# Editing a nanobody against an Enterococcus DUF6980 protein

The target was a DUF6980 domain-containing protein from Enterococcus, possibly just one domain of it.

Target sequence: MTDKYCCIQFEKFVTNSKNEFINTNKLIYHDERFDEYGIIIHDGGQSYITITHCPWTGEKLPESKKDQWFDELEKLGFEDPISEYEEIPEEYKSAKWMKSKNK

Starting nanobody: QVQLQESGGGLVQPGGSLRLSCAASGRTFGIYLDSWFRQAPGKEREFVAVALSITGETFYADSVQGRFTVSRDDAKNTVYLQMNSLKPEDTAVYYCAIIEIRSSGPVTHYWGQGTQVTVSS

This is the structural model for those sequences.
Amino acid sequence: MTDKYCCIQFEKFVTNSKNEFINTNKLIYHDERFDEYGIIIHDGGQSYITITHCPWTGEKLPESKKDQWFDELEKLGFEDPISEYEEIPEEYKSAKWMKSKNK
Amino acid sequence: QVQLQESGGGLVQPGGSLRLSCAASGRTFGIYLDSWFRQAPGKEREFVAVALSITGETFYADSVQGRFTVSRDDAKNTVYLQMNSLKPEDTAVYYCAIIEIRSSGPVTHYWGQGTQVTVSS
Repeated sequence: MTDKYCCIQFEKFVTNSKNEFINTNKLIYHDERFDEYGIIIHDGGQSYITITHCPWTGEKLPESKKDQWFDELEKLGFEDPISEYEEIPEEYKSAKWMKSKNK
Repeated sequence: QVQLQESGGGLVQPGGSLRLSCAASGRTFGIYLDSWFRQAPGKEREFVAVALSITGETFYADSVQGRFTVSRDDAKNTVYLQMNSLKPEDTAVYYCAIIEIRSSGPVTHYWGQGTQVTVSS
């Protein structure tokens, strides 16, 4: 276990930036807005396959908060937050919205 | 159940090359990390290389990047590790490890018995 992730191999291969999807040294994407993890498909795009467990240790990863993210923004008046992304509250563009609500 | 048999290890001089093979049987359709690990005497087992089954993309430990190449031959159900520019510090037992990933469940690890690689003059 490292300070942030389940193991050294996981930490070595994880990125939280889709700009690094072209980097062949990154296998895992971590979307910090949703606390969601996936295996990057290096097809030239930004696709990944969601996973729920660490491939190396077998430890269960946090559950994705994507549905909750959409639900909260809908309650705030953003029915299509992706198309309205520039207008949503800044805390929803990072992990901050989860920290203030779930703490 | 996946079963693994490594081969190809041996004694080689520094700067030499070896190719390891890992024959795998019993795979089902799924997402696999076809991996190589190694363990030198008195050290912990360490990651060497991995190939992702669905894309063929490969990833390497820093210590072997540029010298080792992992590949797959799906028709033979075999994973290879081509090791070039070998150094004495590459001396270890090399293990094939296949990691089966499920999108909504625990992972499964399958390990071979290992094959010895010795790099010495």

The site included a helix bearing target Gln9, Lys12 and Phe13, strands bearing Ile39 and Ile49, and loops spanning Thr24 to Leu27, Ile41 to Asp43 and Ile51 to Gly58. Numbering runs sequentially along each chain, without an antibody scheme.

Nothing was measured in a lab: every structure was predicted, and every effect was judged from the computed interface. Each round edited the running best, initially the starting nanobody, which the model could not place confidently on the target.

## Round 1: Thr55Leu/Gly105Gln/His109Glu

These edits removed a hydroxyl from CDR2 and added a side chain and a negative charge to CDR3. None of the original residues had a reliable contact. The variant was predicted to bind more weakly and was dropped. Its placement was also uncertain, leaving the cause unknown.

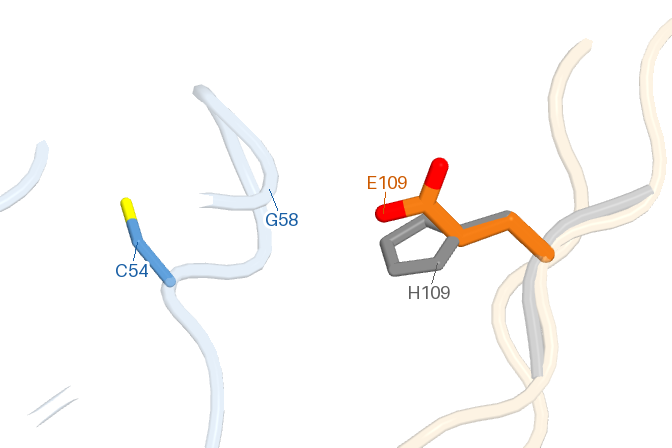
His109Glu near target Cys54 and Gly58, with the old binder laid onto the new pose, the old side chain gray, the new one orange and target residues blue. Only one of the repeated predictions is pictured each time, with dashes for its possible hydrogen bonds; the discussion ignores those that don't recur across predictions.

## Round 2: Leu33Ile

Binder Leu33, in CDR1 and without a known partner, became its beta-branched isomer. Predicted binding was weaker, so leucine stayed. No dependable pose emerged to explain why.

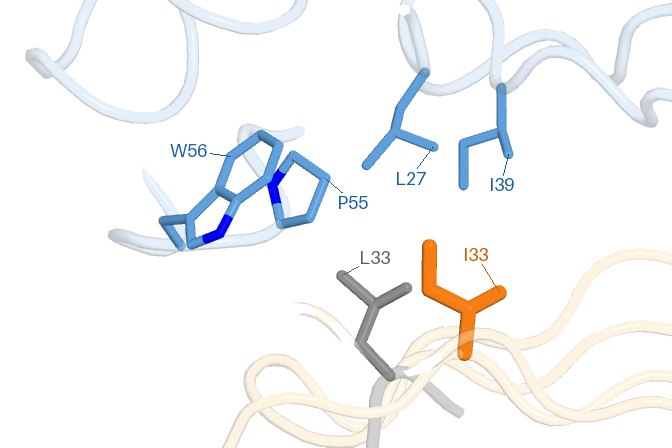
Leu33Ile with target Leu27, Ile39, Pro55 and Trp56.

## Round 3: Leu52Ile/Pro106Lys

A CDR2 leucine was reshaped and a rigid CDR3 proline became a flexible lysine, both at positions without established contacts. The pair was predicted to be harmless, but brought no gain or settled pose and was not kept.

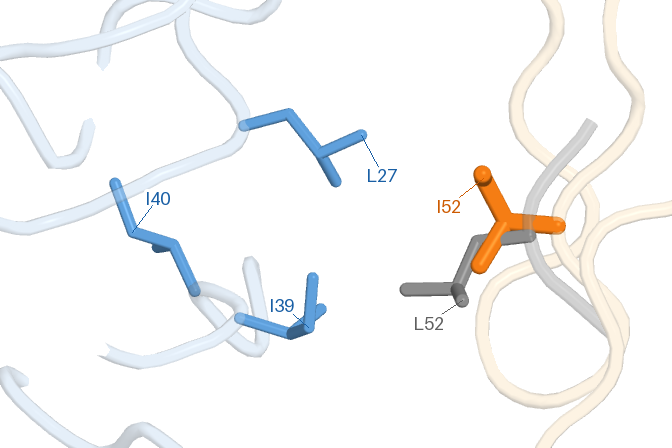
Leu52Ile with target Leu27, Ile39 and Ile40.

## Round 4: Leu52Ala/Phe59His

Two CDR2 residues with no assigned partners became less hydrophobic. This variant ranked worse and was discarded. Lost nonpolar surface may have mattered, though no trustworthy contacts showed it.

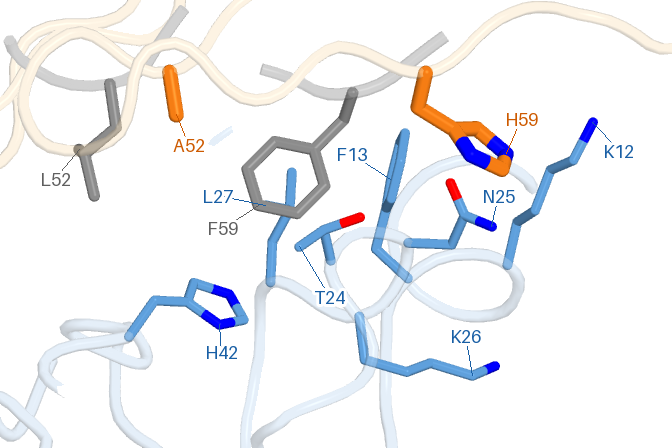
Leu52Ala/Phe59His with target residues including Phe13, Leu27 and His42.

## Round 5: Leu33Ile/Ser103Lys

The CDR1 isoleucine returned alongside a CDR3 lysine, again replacing residues of unknown contact. The combination was predicted to be harmful and was set aside. Placement remained unclear, and Leu33Ile had already ranked worse alone, so the lysine need not have been responsible.

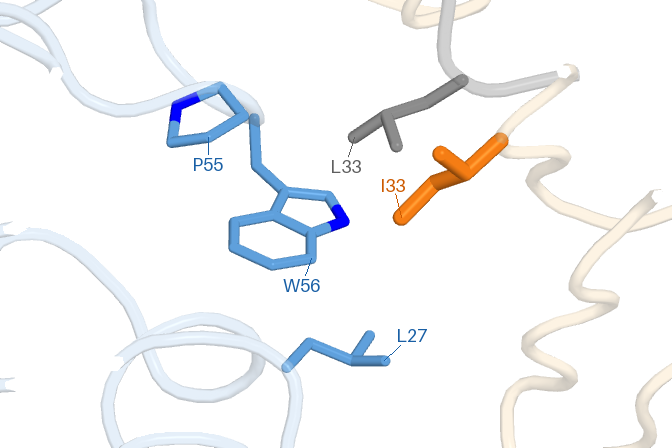
Leu33Ile with target Leu27, Pro55 and Trp56.

## Round 6: His109Arg

Binder His109, lacking a defined partner in CDR3, gave way to a longer, positive side chain. Predicted binding was essentially unchanged and the pose unresolved, so histidine remained.

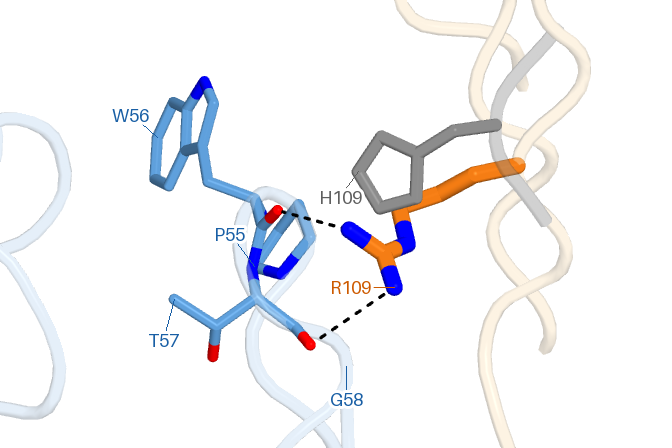
His109Arg with target Pro55, Trp56, Thr57 and Gly58.

## Round 7: Phe59Tyr/His109Asp

The CDR2 ring gained a hydroxyl and CDR3 an acid, where neither old residue had a dependable contact. The edits were predicted to destabilize the complex and were dropped. As in round 1, an acid at binder position 109 accompanied a decline, but other edits and uncertain poses obscured its role.

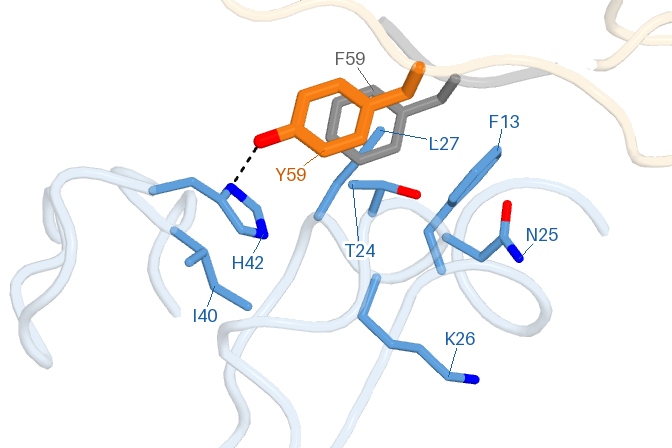
Phe59Tyr with target residues including Phe13, Lys26 and His42.

## Round 8: Ile31Phe/Ile99Thr/His109Ile

CDR1 gained an aromatic ring, while CDR3 gained a hydroxyl and an aliphatic side chain. The outgoing residues had no established partners. The variant was predicted to bind far more tightly and became the running best.

A confident pose now appeared. Binder Phe31 lay against target Ile39, Ile41 and Ile49, a nonpolar patch well suited to a phenyl ring. Binder Thr99 rested on target Pro55 and hydrogen-bonded to its backbone, while binder Ile109 met target Trp56 and Thr57. Hydrophobic burial combined with a directional bond plausibly anchored the nanobody, although this round could not divide the credit.

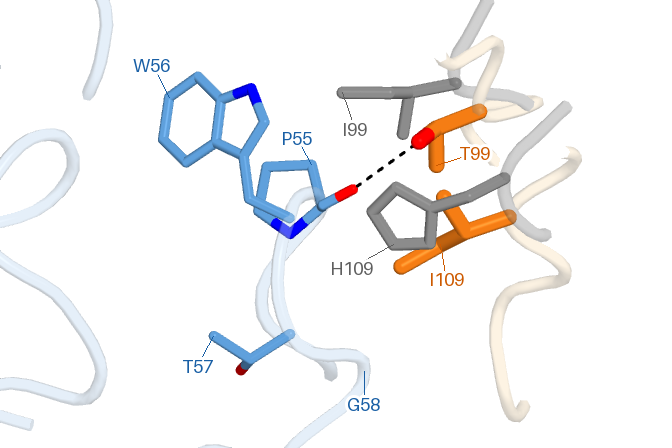
Ile99Thr/His109Ile with target Pro55, Trp56, Thr57 and Gly58.

## Round 9: Leu33Phe/Arg102Ile/Ser104Gly

Binder Leu33 had contacted target Pro55 and Trp56, while in CDR3, Arg102 grazed target Thr50 and Ser104 grazed target Thr52. The variant ranked about the same, leaving the running best in place.

Binder Phe33 additionally reached target Leu27 and Ile39. Binder Ile102 still only brushed target Thr50, with which Gly104 formed a backbone-to-backbone hydrogen bond. However, binder Phe59 lost target Thr24 and Lys26, and binder Gly105 lost its bond to target His53. Gains and losses may have cancelled.

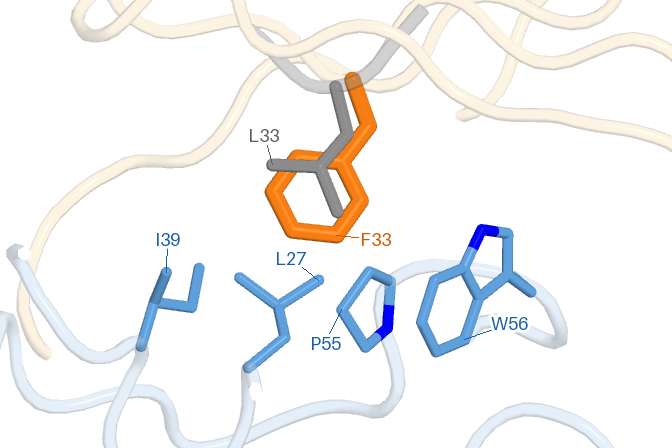
Leu33Phe with target Leu27, Ile39, Pro55 and Trp56.

## Round 10: Asp34Met/Ser104Gly/Ile109Ser

Binder Asp34, in CDR1, had no persistent partner, Ser104 skimmed target Thr52, and Ile109 covered target Trp56 and Thr57. Predicted binding was much weaker, and the edits were rejected. The pose became unreliable. Serine offers little to bury against tryptophan, a plausible cause, though Asp34Met could also have contributed.

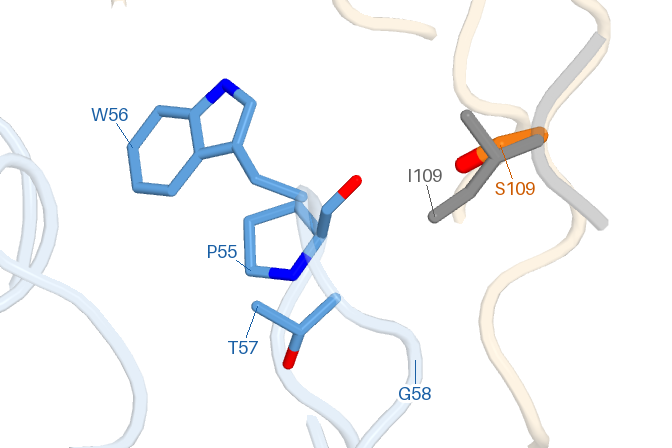
Ile109Ser, laid onto the earlier pose, with target Pro55, Trp56, Thr57 and Gly58.

## Round 11: Thr99Val

Binder Thr99 had touched target Pro55 and bonded to its backbone. Valine keeps nearly the same shape but swaps the hydroxyl for a methyl. This edit was predicted to strongly destabilize the complex, so threonine stayed.

The model could no longer place the nanobody reliably. Because the edit stood alone, it pointed to the hydrogen bond as a key anchor, one the original isoleucine could not supply either.

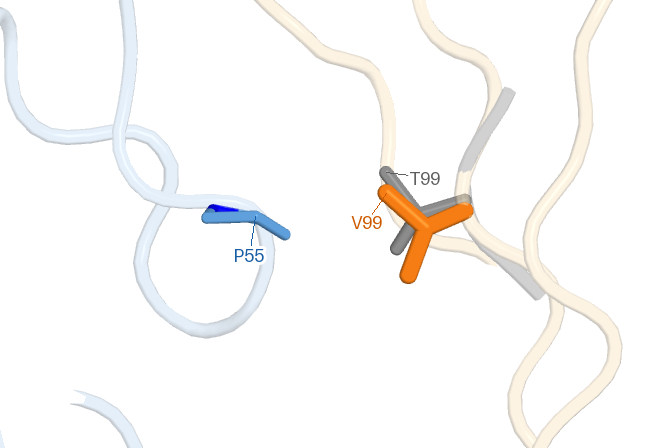
Thr99Val with target Pro55.

## Round 12: Glu57Arg

Binder Glu57, in CDR2, had leaned on target His42 and hydrogen-bonded to it. With the charge reversed, the design was predicted to bind more tightly and became the running best.

Binder Arg57 still lay against target His42, without that bond. Binder Leu52 and Thr55 gained contact with target Ile41, Thr55 also bonding to its backbone, while binder Phe59 lost target Lys26. The benefit may have come from CDR2 seating better, or from positive charge suiting an acidic target.

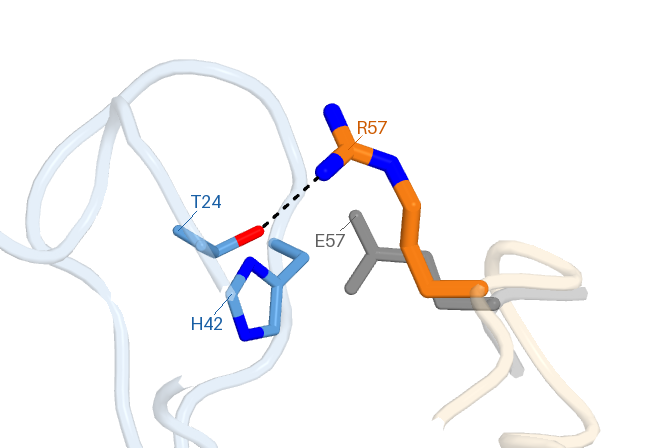
Glu57Arg with target Thr24 and His42.

## Round 13: Leu33Tyr/Pro106Gly/Ile109Thr

Binder Leu33 had met target Ile39, Pro55 and Trp56, Pro106 sat on target His53, and Ile109 on target Trp56 and Thr57. The variant ranked far worse and was abandoned. No firm pose survived. Hydroxyls on nonpolar surfaces, a looser CDR3, or both could have been responsible.

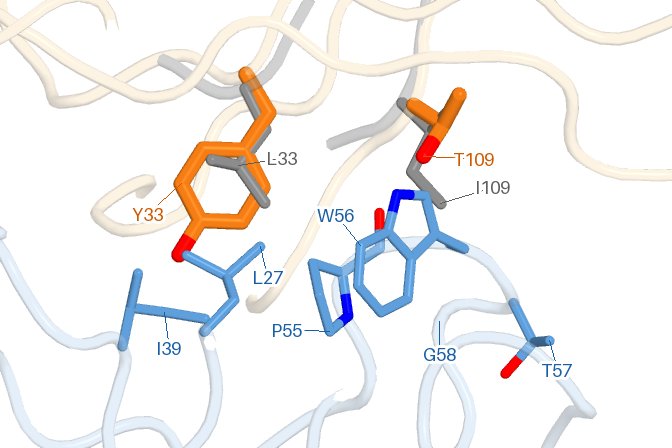
Leu33Tyr/Ile109Thr, laid onto the earlier pose, with target residues including Ile39, Pro55 and Trp56.

## Round 14: Leu52Trp/Val107Thr/Ile109Met

Binder Leu52 had nestled against target Leu27 and Ile41, CDR3's Val107 against target His53, and Ile109 against target Trp56 and Thr57. The trio was predicted to be very harmful and was not kept. Placement again became uncertain. Tryptophan may have crowded its site, threonine added polarity, and methionine, though hydrophobic, lacks isoleucine's compact branching. These possibilities could not be separated.

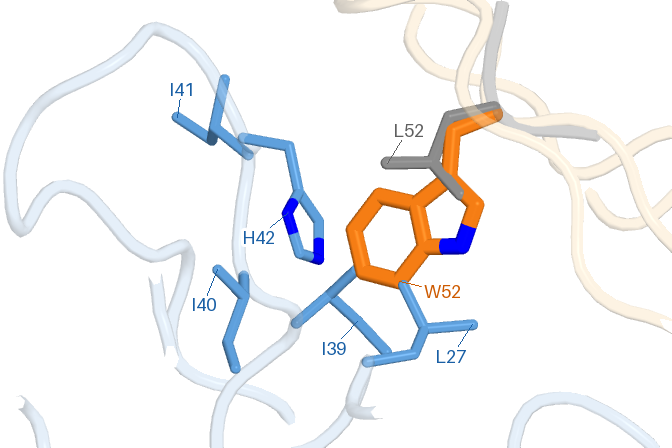
Leu52Trp, laid onto the earlier pose, with target residues including Leu27, Ile39 and Ile41.

## Round 15: Ile54Val/Pro106Thr

Binder Ile54, in CDR2, had no lasting contact, whereas Pro106 rested on target His53. Predicted binding was stronger, making this the running best.

The new residues made only glancing contacts: binder Val54 with target Ile41, and binder Thr106 with target Thr52 and His53. Elsewhere, binder Gly105 traded its bond to target His53 for backbone pairing with target Thr52. Binder Ile101 reached target Ile51 and binder Phe59 regained target Lys26, although binder Leu33 lost target Trp56. Removing proline may have let CDR3 settle, but neither edit was tested alone.

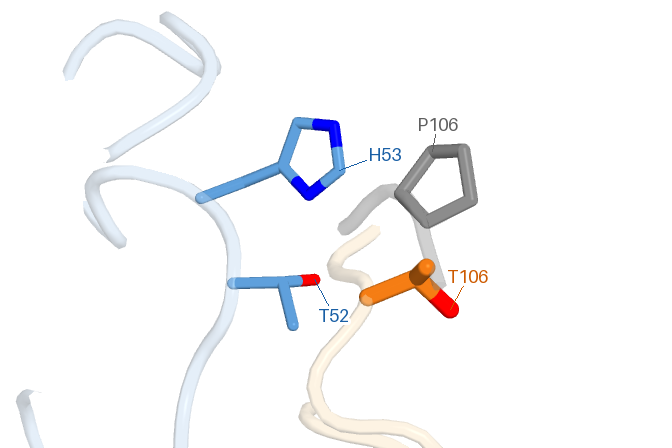
Pro106Thr with target Thr52 and His53.

## Round 16: Ile101Leu/Gly105Arg/Ile109Ala

Within the binder's CDR3, Ile101 had contacted target Ile39 and Ile51, Gly105 bonded to target Thr52, and Ile109 spanned target Pro55, Trp56 and Thr57. The variant was predicted to bind far more weakly and was dropped. Its pose was indeterminate. Arginine may have disrupted the close backbone approach that glycine allowed, while leucine and alanine may have spoiled the hydrophobic fit.

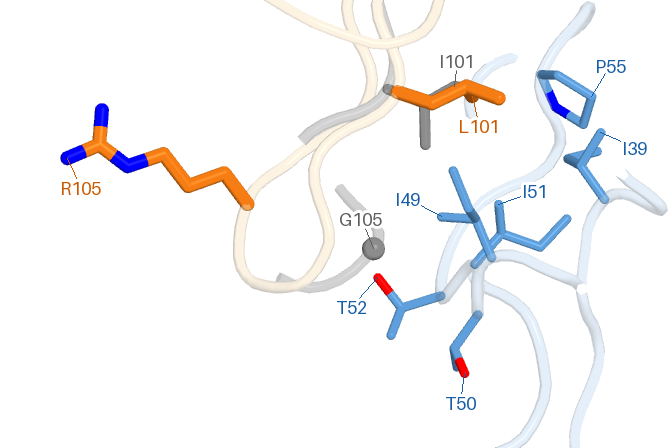
Ile101Leu/Gly105Arg, laid onto the earlier pose, with target residues including Ile39, Ile51 and Thr52.

## What the predictions favor

The overall best came from round 15 and carried Ile31Phe/Ile54Val/Glu57Arg/Ile99Thr/Pro106Thr/His109Ile. It had a confidently modelled interface and ranked far better than the start.

Final nanobody: QVQLQESGGGLVQPGGSLRLSCAASGRTFGFYLDSWFRQAPGKEREFVAVALSVTGRTFYADSVQGRFTVSRDDAKNTVYLQMNSLKPEDTAVYYCAITEIRSSGTVTIYWGQGTQVTVSS

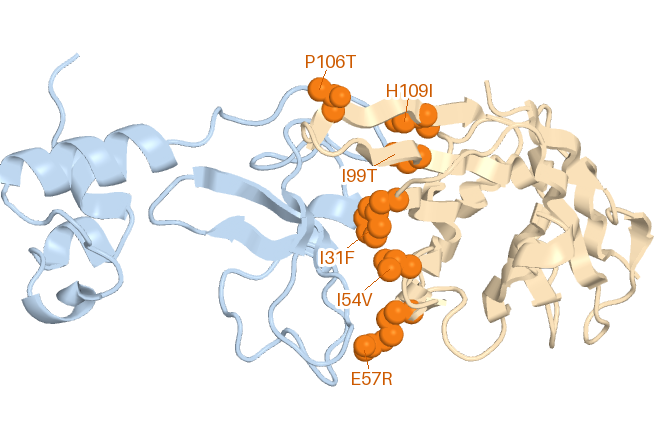
The final complex, with the target pale blue, the binder pale orange and side chains that differ from the start as orange spheres.

The predictions favor hydrophobic cover for two target patches. Binder Phe31, Leu33 and Ile101 gathered around target Ile39, while binder Ile109 and framework Phe37 met target Trp56. Alongside, binder Phe47 and Phe59 contacted target Phe13, Leu52 met target Ile41, and Val107 met target His53.

They also favor precisely placed polar groups, most clearly binder Thr99's hydroxyl at the backbone of target Pro55. In the final model, binder Ser35 hydrogen-bonded to target Trp56, Thr55 to the backbone of target Ile41, Gly105 to target Thr52, and Arg57 to target His42. Binder Asp62 formed a salt bridge with target Lys12.

The firmest advice from these predictions is to avoid losing the hydroxyl at binder position 99 and to prefer arginine over glutamate at 57. Isoleucine at 33 was disfavored in the starting design. More tentatively, since the evidence came from combined edits, they favor keeping isoleucine at binder position 109 and avoiding large side chains at 52 and 105.